The target is an archaeal DsrE family protein: MCGKLLVVILSGDDQYKVQWGLRLALNSYRHPYGEKLVDDVKVLLFGLGCSIVNPKMPYYEKFKERINALTDASVEVATCVSIVKQINLEEESKVLGIKLVHASVYTSQCVSEGYTIMTF

The starting nanobody, numbered sequentially along its chain, was: QVQLVESGGGLVRTGGSLRLSCAASGSISATRKVKWYRQAPGLQREWIATIPPRGRANYASSVEGRFTGSRENEETVYLYLNNLEPEDTAVYYCEVGSLTSGESYWGQGTQVTVSS

In silico complex, binder last:
Amino acid sequence: MCGKLLVVILSGDDQYKVQWGLRLALNSYRHPYGEKLVDDVKVLLFGLGCSIVNPKMPYYEKFKERINALTDASVEVATCVSIVKQINLEEESKVLGIKLVHASVYTSQCVSEGYTIMTF
Amino acid sequence: QVQLVESGGGLVRTGGSLRLSCAASGSISATRKVKWYRQAPGLQREWIATIPPRGRANYASSVEGRFTGSRENEETVYLYLNNLEPEDTAVYYCEVGSLTSGESYWGQGTQVTVSS
């Protein structure tokens, strides 16, 4: 096994961190030149990262494009169900194919399964 | 350009079931995320399901527990409609995003009519 990566997007107010974090996730799973670099990649939107699916956010169209690229490539993208319900973005997350999870349970499962965690 | 075709609609009684199909020219739907929408007369189009290439589908709360998306083969995405009610009467559409432009491809729609 070549390893497993969990990318956590925390800094939803920093468009560079969001975009590079999402790009890193895709490229780690599906390198542009054809080599798969890790066995699995997952993405968790947490904290302010849960809000990047808000259509009113600056750079939303770019965030949507990168999320769609991930979910179309079968990289699992998850978000914190409690946060998206509180900020009324549950449907926006679901429409994009994002999995709603309990973030503490989800991260604990990733740790137990040997995922290396990177935060952006 | 991708052309999508929905099928499987029809007239059904309350409590009945239908299976809708979404097929794309060149089998593109089998490898891409497929979304289902519906539009009742006089209402705005409503998102009802997103079915990824792999993994679990997402559903709108109005249909969760009753509708199930499925990829049973490489060419077609299905939406099973169970326990149908008159409020489910609508034209149902599938949608796939363009790989190159960000535009959406839509089918012509398939009519579902639920009689009491």

All structures and binding outcomes described here came from a model, and none was measured.

The first round made the CDR2 substitutions Thr50Pro/Pro53Ser, and the variant was predicted to bind much more weakly than the starting design, which remained the reference. Thr50 had lain against the target's Val95 and hydrogen-bonded to its backbone, while Pro53 had rested on the target's Asp72. Proline has no hydroxyl to make that bond, but the variant could not be placed reliably, and neither substitution could be blamed alone.

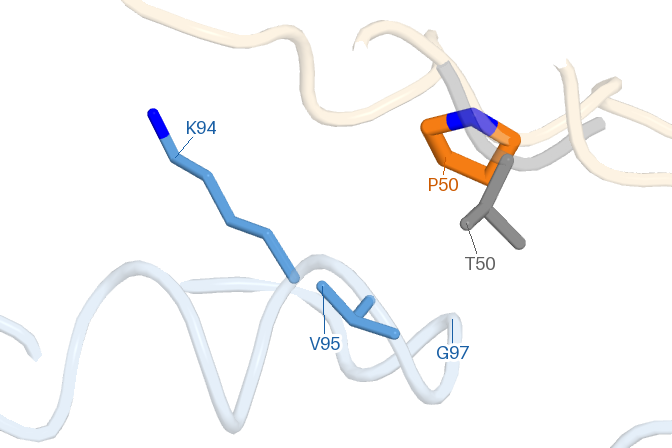
Thr50Pro overlaid on the reference pose near target Lys94, Val95 and Gly97, with the old side chain gray, the new one orange and target residues blue. Throughout, dashed lines are the polar contacts of just the one model drawn; some don't hold up in repeat predictions, and the text doesn't count them.

Round 2 tried Thr31Ser/Lys33Gln in CDR1, and computed binding stayed about level. Lys33 had hydrogen-bonded to Asn68 and Thr71 on a target helix and, through its backbone, to Asp72. Glutamine, another flexible donor, kept the bonds to Thr71 and Asp72, suggesting that a positive charge was dispensable. Residue 31 still grazed the target. Elsewhere, the binder's Arg54 gained a hydrogen bond to target Ser74, and Pro53 lost its contact. Neither substitution was kept.

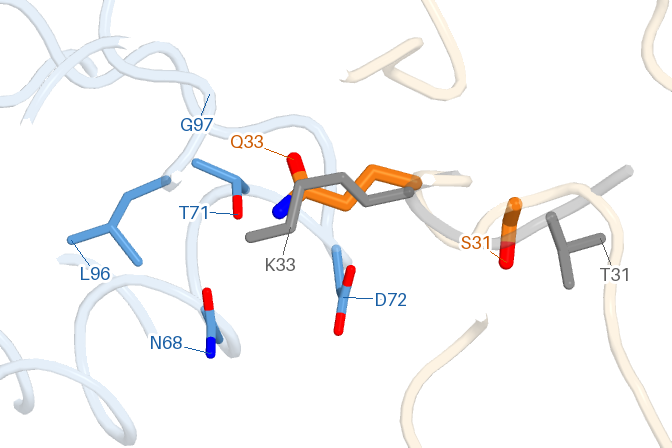
Lys33Gln and Thr31Ser with target Asn68, Thr71 and Asp72.

With Lys33Ser/Pro53Ala, in round 3, the nanobody was far less likely to bind, by the model. No dependable complex emerged. Serine was probably too short to reach lysine's partners on the helix, although removing the proline ring from beside target Asp72 may also have mattered.

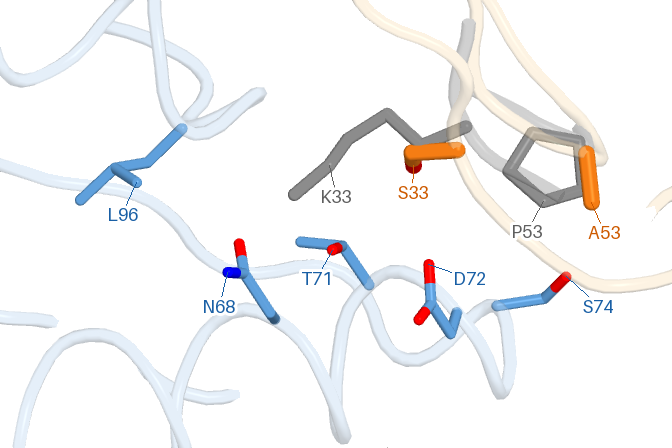
Lys33Ser and Pro53Ala near target Asn68, Thr71, Asp72 and Ser74.

Round 4 introduced Asn58Thr/Tyr59Phe in CDR2, a pair expected to hurt. Asn58 had leaned on the target's Lys94 and hydrogen-bonded to the backbone of Lys94 and Ile98, whereas Tyr59 had only brushed Lys94. The variant's placement was uncertain, but threonine plausibly could not bridge two backbone sites as an amide can.

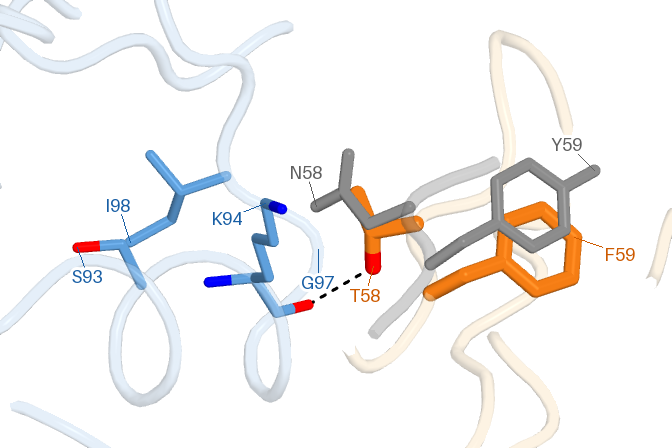
Asn58Thr and Tyr59Phe beside target Lys94, Gly97 and Ile98.

In round 5, Lys33Arg/Tyr59Phe sent computed binding sharply down. The model found no clear way to seat the variant. Arginine preserved the charge, but its broad tip may have fitted poorly by target Asn68 and Thr71. The lost Tyr59 hydroxyl could not be excluded as a cause.

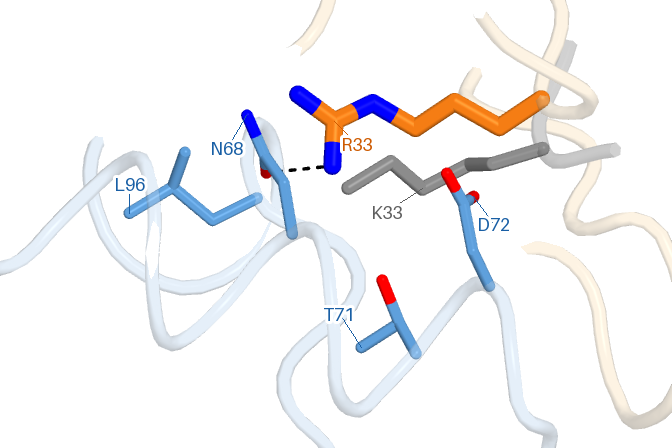
Lys33Arg facing target Asn68, Thr71 and Asp72.

Ser104Asp, in CDR3, was tested alone in round 6 and was predicted to be severely damaging. Ser104 had made no lasting contact with the target, and the variant had no reliable pose, so the contacts did not explain the result.

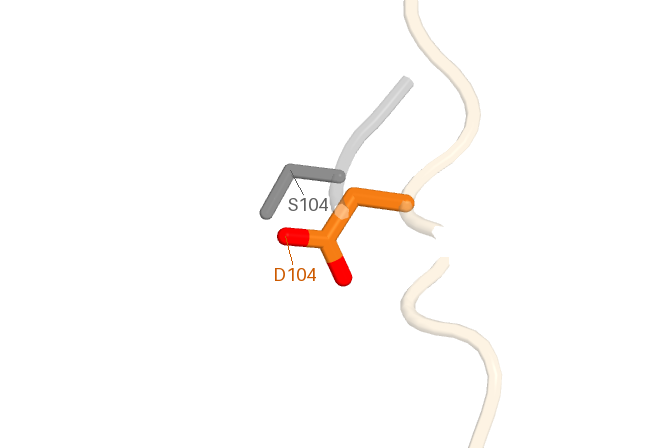
Ser104Asp, with no target residue close enough to draw.

Round 7 made Asn58Tyr, and the nanobody was predicted to bind much more weakly. No trustworthy complex was obtained. A bulky ring had replaced the small amide that bonded to the target backbone at Lys94 and Ile98, which suggested that this site depended on asparagine's size and bonding geometry.

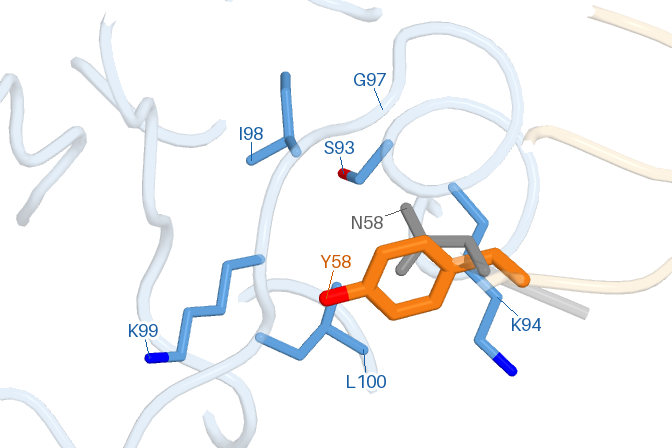
Asn58Tyr near target Lys94, Gly97, Ile98 and Lys99.

The pair in round 8, Lys33Arg/Thr50Met, was expected to hurt badly. It enlarged the side chain facing target Asn68 and Thr71 and removed the hydroxyl beside target Val95. Either change could have accounted for the model's failure to settle on a pose.

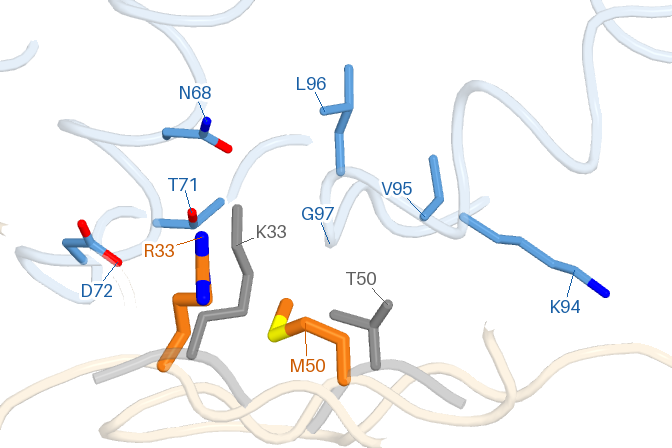
Lys33Arg and Thr50Met with target Asn68, Thr71 and Val95.

Tyr59Asp, in round 9, was predicted to be tolerated, with no clear gain. Like tyrosine, aspartate only skimmed the target's Lys94, while the binder's Thr50 picked up a contact with target Gly97. Since a small acid could stand in for an aromatic ring, this side chain probably contributed little. The starting design stayed the reference.

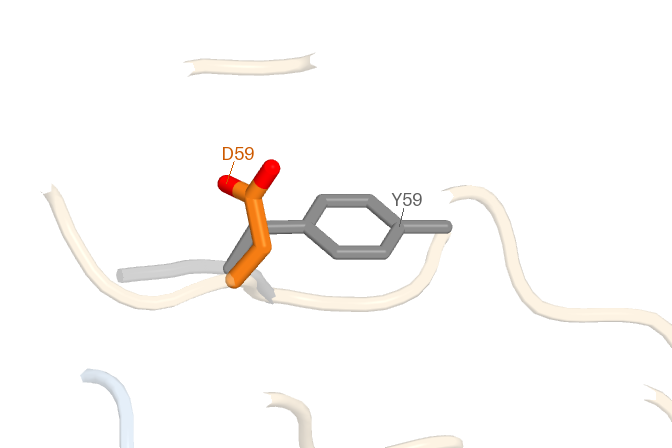
Tyr59Asp, with no target residue within drawing distance.

Round 10 combined Arg32Asn/Lys33His in CDR1, and computed binding fell steeply. The variant could not be positioned with confidence. Arg32 had made only glancing contact with target Asp72, so histidine's short, rigid reach toward the helix was a plausible cause, though not an isolated one.

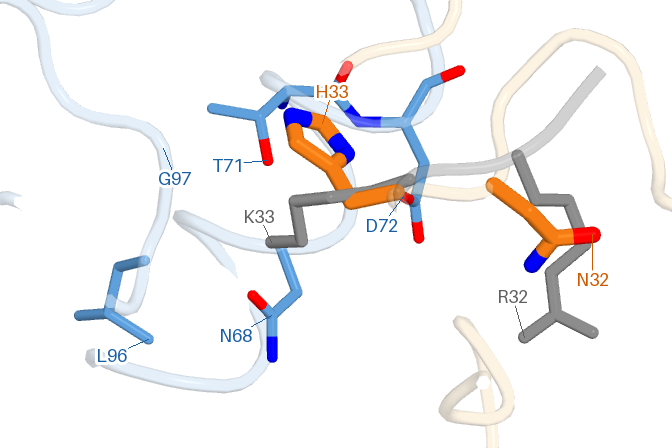
Lys33His and Arg32Asn overlaid on the reference pose near target Asn68, Thr71 and Asp72.

In round 11, Ala30Gly/Thr31Ser, also in CDR1, was predicted to be advantageous. The contacts did not show why: residue 30 still had no steady partner, and residue 31 still grazed target Asp72. Smaller residues may have let the loop settle more comfortably. Both substitutions were carried forward in a new reference.

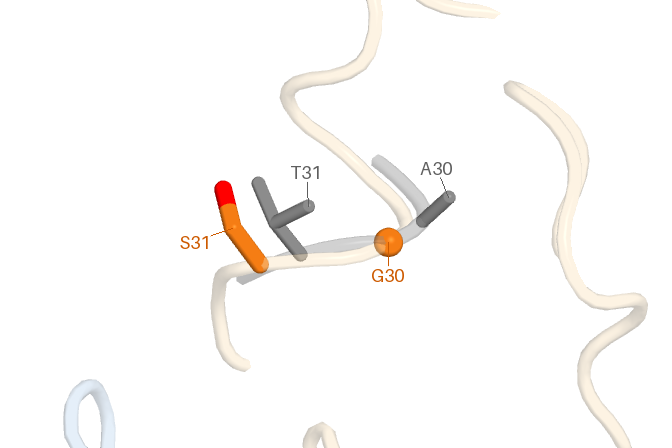
Thr31Ser and Ala30Gly, with no target residue near enough to show.

Round 12 added Gly97His/Leu99Asn in CDR3, and this variant was predicted to bind more tightly. The binder's Leu99 had brushed target Asp72, whereas Asn99 hydrogen-bonded to the backbone of target Glu65. His97 lightly touched target Asn68, where glycine had lacked a steady partner. Polar side chains seemed to suit this polar helix, although the credit could not be divided. The variant became the reference.

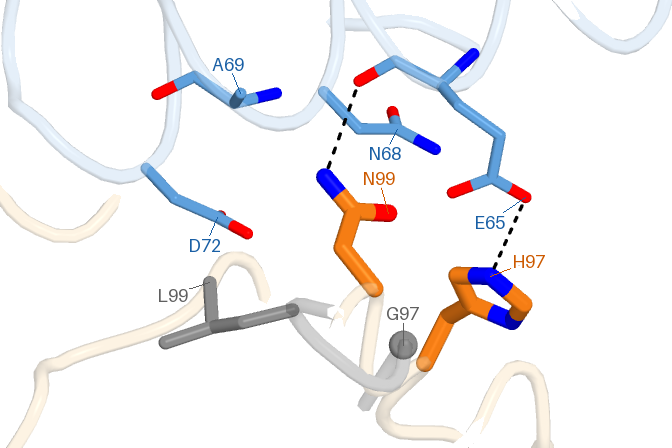
Leu99Asn and Gly97His beside target Glu65, Asn68, Ala69 and Asp72.

Arg54Val, the CDR2 substitution of round 13, made binding far less likely, by the model. Valine sat against Ser74 in a target loop, which arginine had only skimmed in the reference. Closer contact did not explain the decline, though a branched, nonpolar residue may have been ill suited to this polar spot.

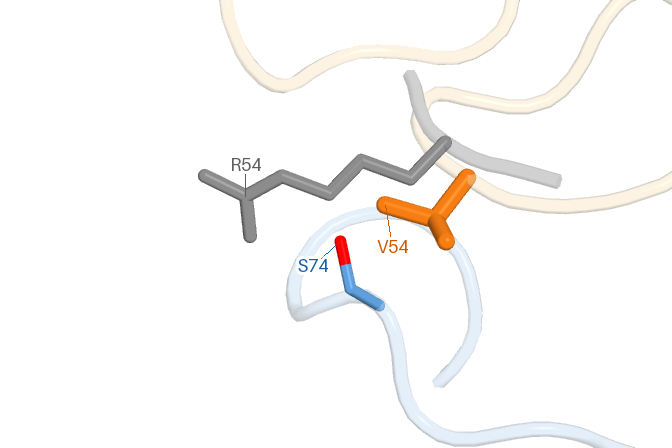
Arg54Val next to target Ser74.

Round 14 tried Lys33Gln/Asn58Gly, which was predicted to be highly damaging. The model gave no reliable arrangement. Glutamine at position 33 had been tolerated in round 2, so suspicion fell on glycine, which has no side chain to reach the target backbone at Lys94 and Ile98. That inference was tentative, because the reference had changed and its Lys33 also lay against target Leu96.

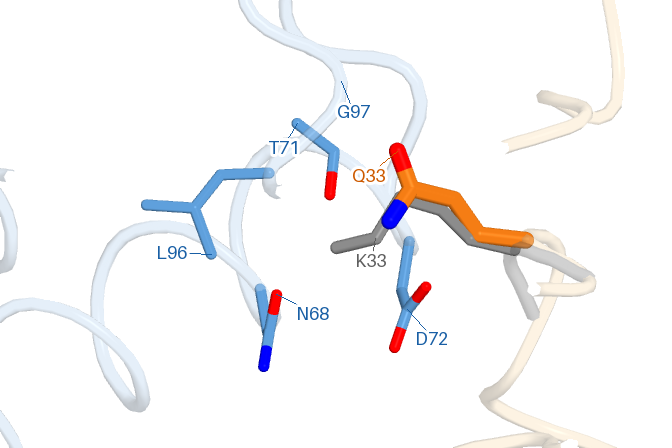
Lys33Gln among target Asn68, Thr71, Asp72 and Leu96.

After Arg32Gln/Asn99Phe in round 15, computed binding went far down. In the reference, Arg32 rested against target Asp72 and Asn99 bonded to the backbone of target Glu65. The pair removed a positive charge near an acid and replaced an amide with a nonpolar ring. Either could have mattered, and the variant's pose was unresolved.

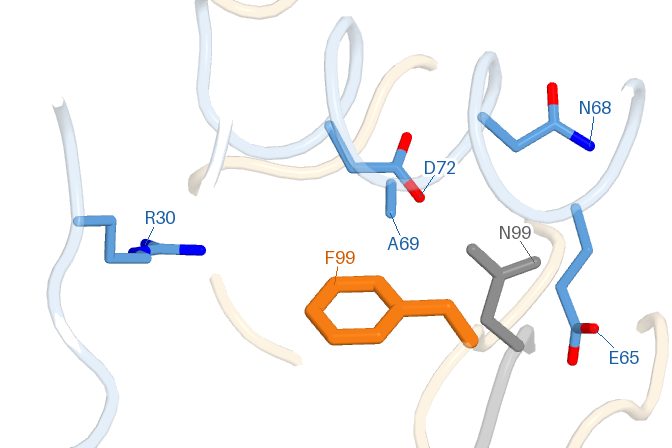
Asn99Phe near target Glu65, Asn68, Ala69 and Asp72.

Round 16 tested Thr50Ile alone, and it was expected to hurt greatly. Isoleucine touched target Gly97 but lost the hydrogen bond to the Val95 backbone. The binder's Arg32 and Lys33 also lost their contacts with target Asp72, and Lys33 left target Leu96. A new bond from Asn99 to Asp72 did not compensate. The threonine hydroxyl thus appeared to help align the wider interface.

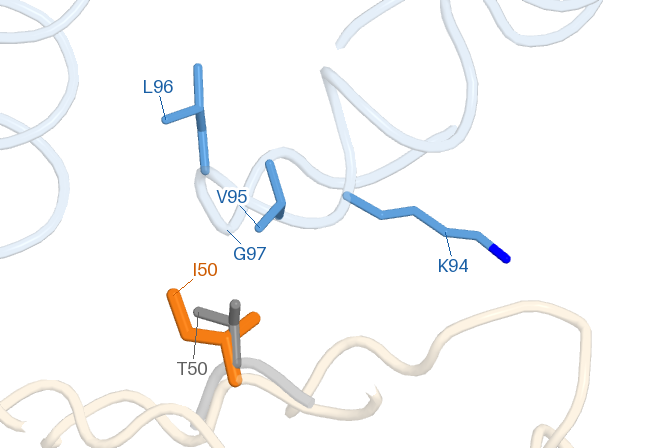
Thr50Ile beside target Lys94, Val95, Leu96 and Gly97.

The variant of round 17, Lys35Tyr/Arg54Ser, was predicted to bind more weakly. Tyr35 in CDR1 lay against target Val95 as lysine had, and Ser54 gained a hydrogen bond to target Ser74. However, Asn99 lost its bond to the backbone of target Glu65, so a local gain may have come at the expense of the overall fit.

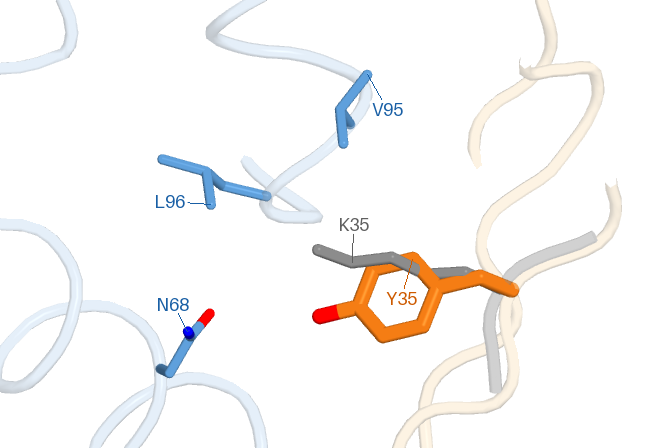
Lys35Tyr with target Asn68, Val95 and Leu96.

Round 18 introduced Pro52Met in CDR2, and the nanobody was predicted to bind much more tightly. Proline had made no steady contact, whereas methionine reached the target's Thr71 and Gly97. Its long, flexible side chain probably filled the space between helix and loop. The binder's Lys33 gained a hydrogen bond to the backbone of target Leu96, and Arg56 bonded to the backbone of target Gly97 and lay along target Lys99. Arg32 gave up its contact with target Asp72. The substitution was kept.

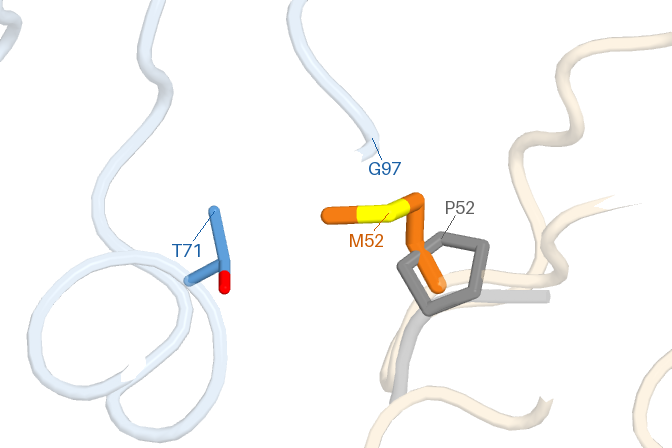
Pro52Met with target Thr71 and Gly97.

The best design, predicted to bind much more tightly than the start, carried Ala30Gly/Thr31Ser/Pro52Met/Gly97His/Leu99Asn: QVQLVESGGGLVRTGGSLRLSCAASGSISGSRKVKWYRQAPGLQREWIATIMPRGRANYASSVEGRFTGSRENEETVYLYLNNLEPEDTAVYYCEVHSNTSGESYWGQGTQVTVSS

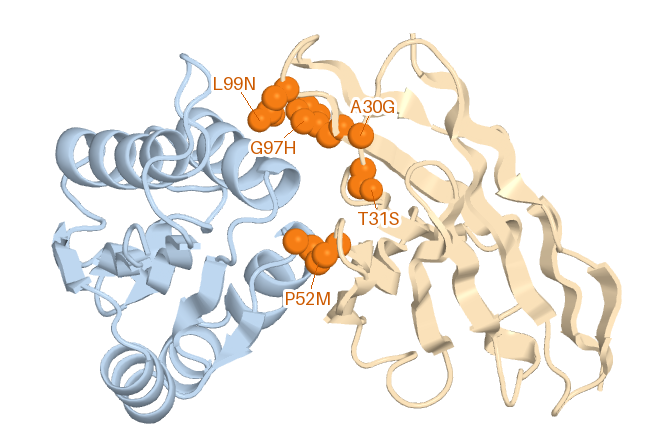
The final complex, with the target pale blue, the binder pale orange and side chains that differ from the start as orange spheres.

Against this target, the predictions favored small polar side chains that could hydrogen-bond to its backbone: the binder's Thr50 to Val95, Asn58 to Lys94 and Ile98, and Asn99, introduced with His97, to Glu65. Binder position 33 suited a slender, flexible donor facing target Asn68 and Thr71, with lysine retained and glutamine tolerated in one pairing. Position 52 benefited from methionine's nonpolar reach, and the smaller Gly30 and Ser31 helped as a pair.

Around these, the binder's Lys35, Arg54 and Arg56 met the target at Val95, Ser74 and Gly97, respectively. Framework Trp47 covered target Glu91, Lys94 and Val95, and framework Glu64 formed a salt bridge with Lys94, although neither was varied. The predictions disfavored isoleucine at binder position 50, valine at 54, tyrosine at 58 and aspartate at 104, along with pairs that put serine, arginine or histidine at 33. Every variant that replaced Thr50 or Asn58 was predicted to bind more weakly.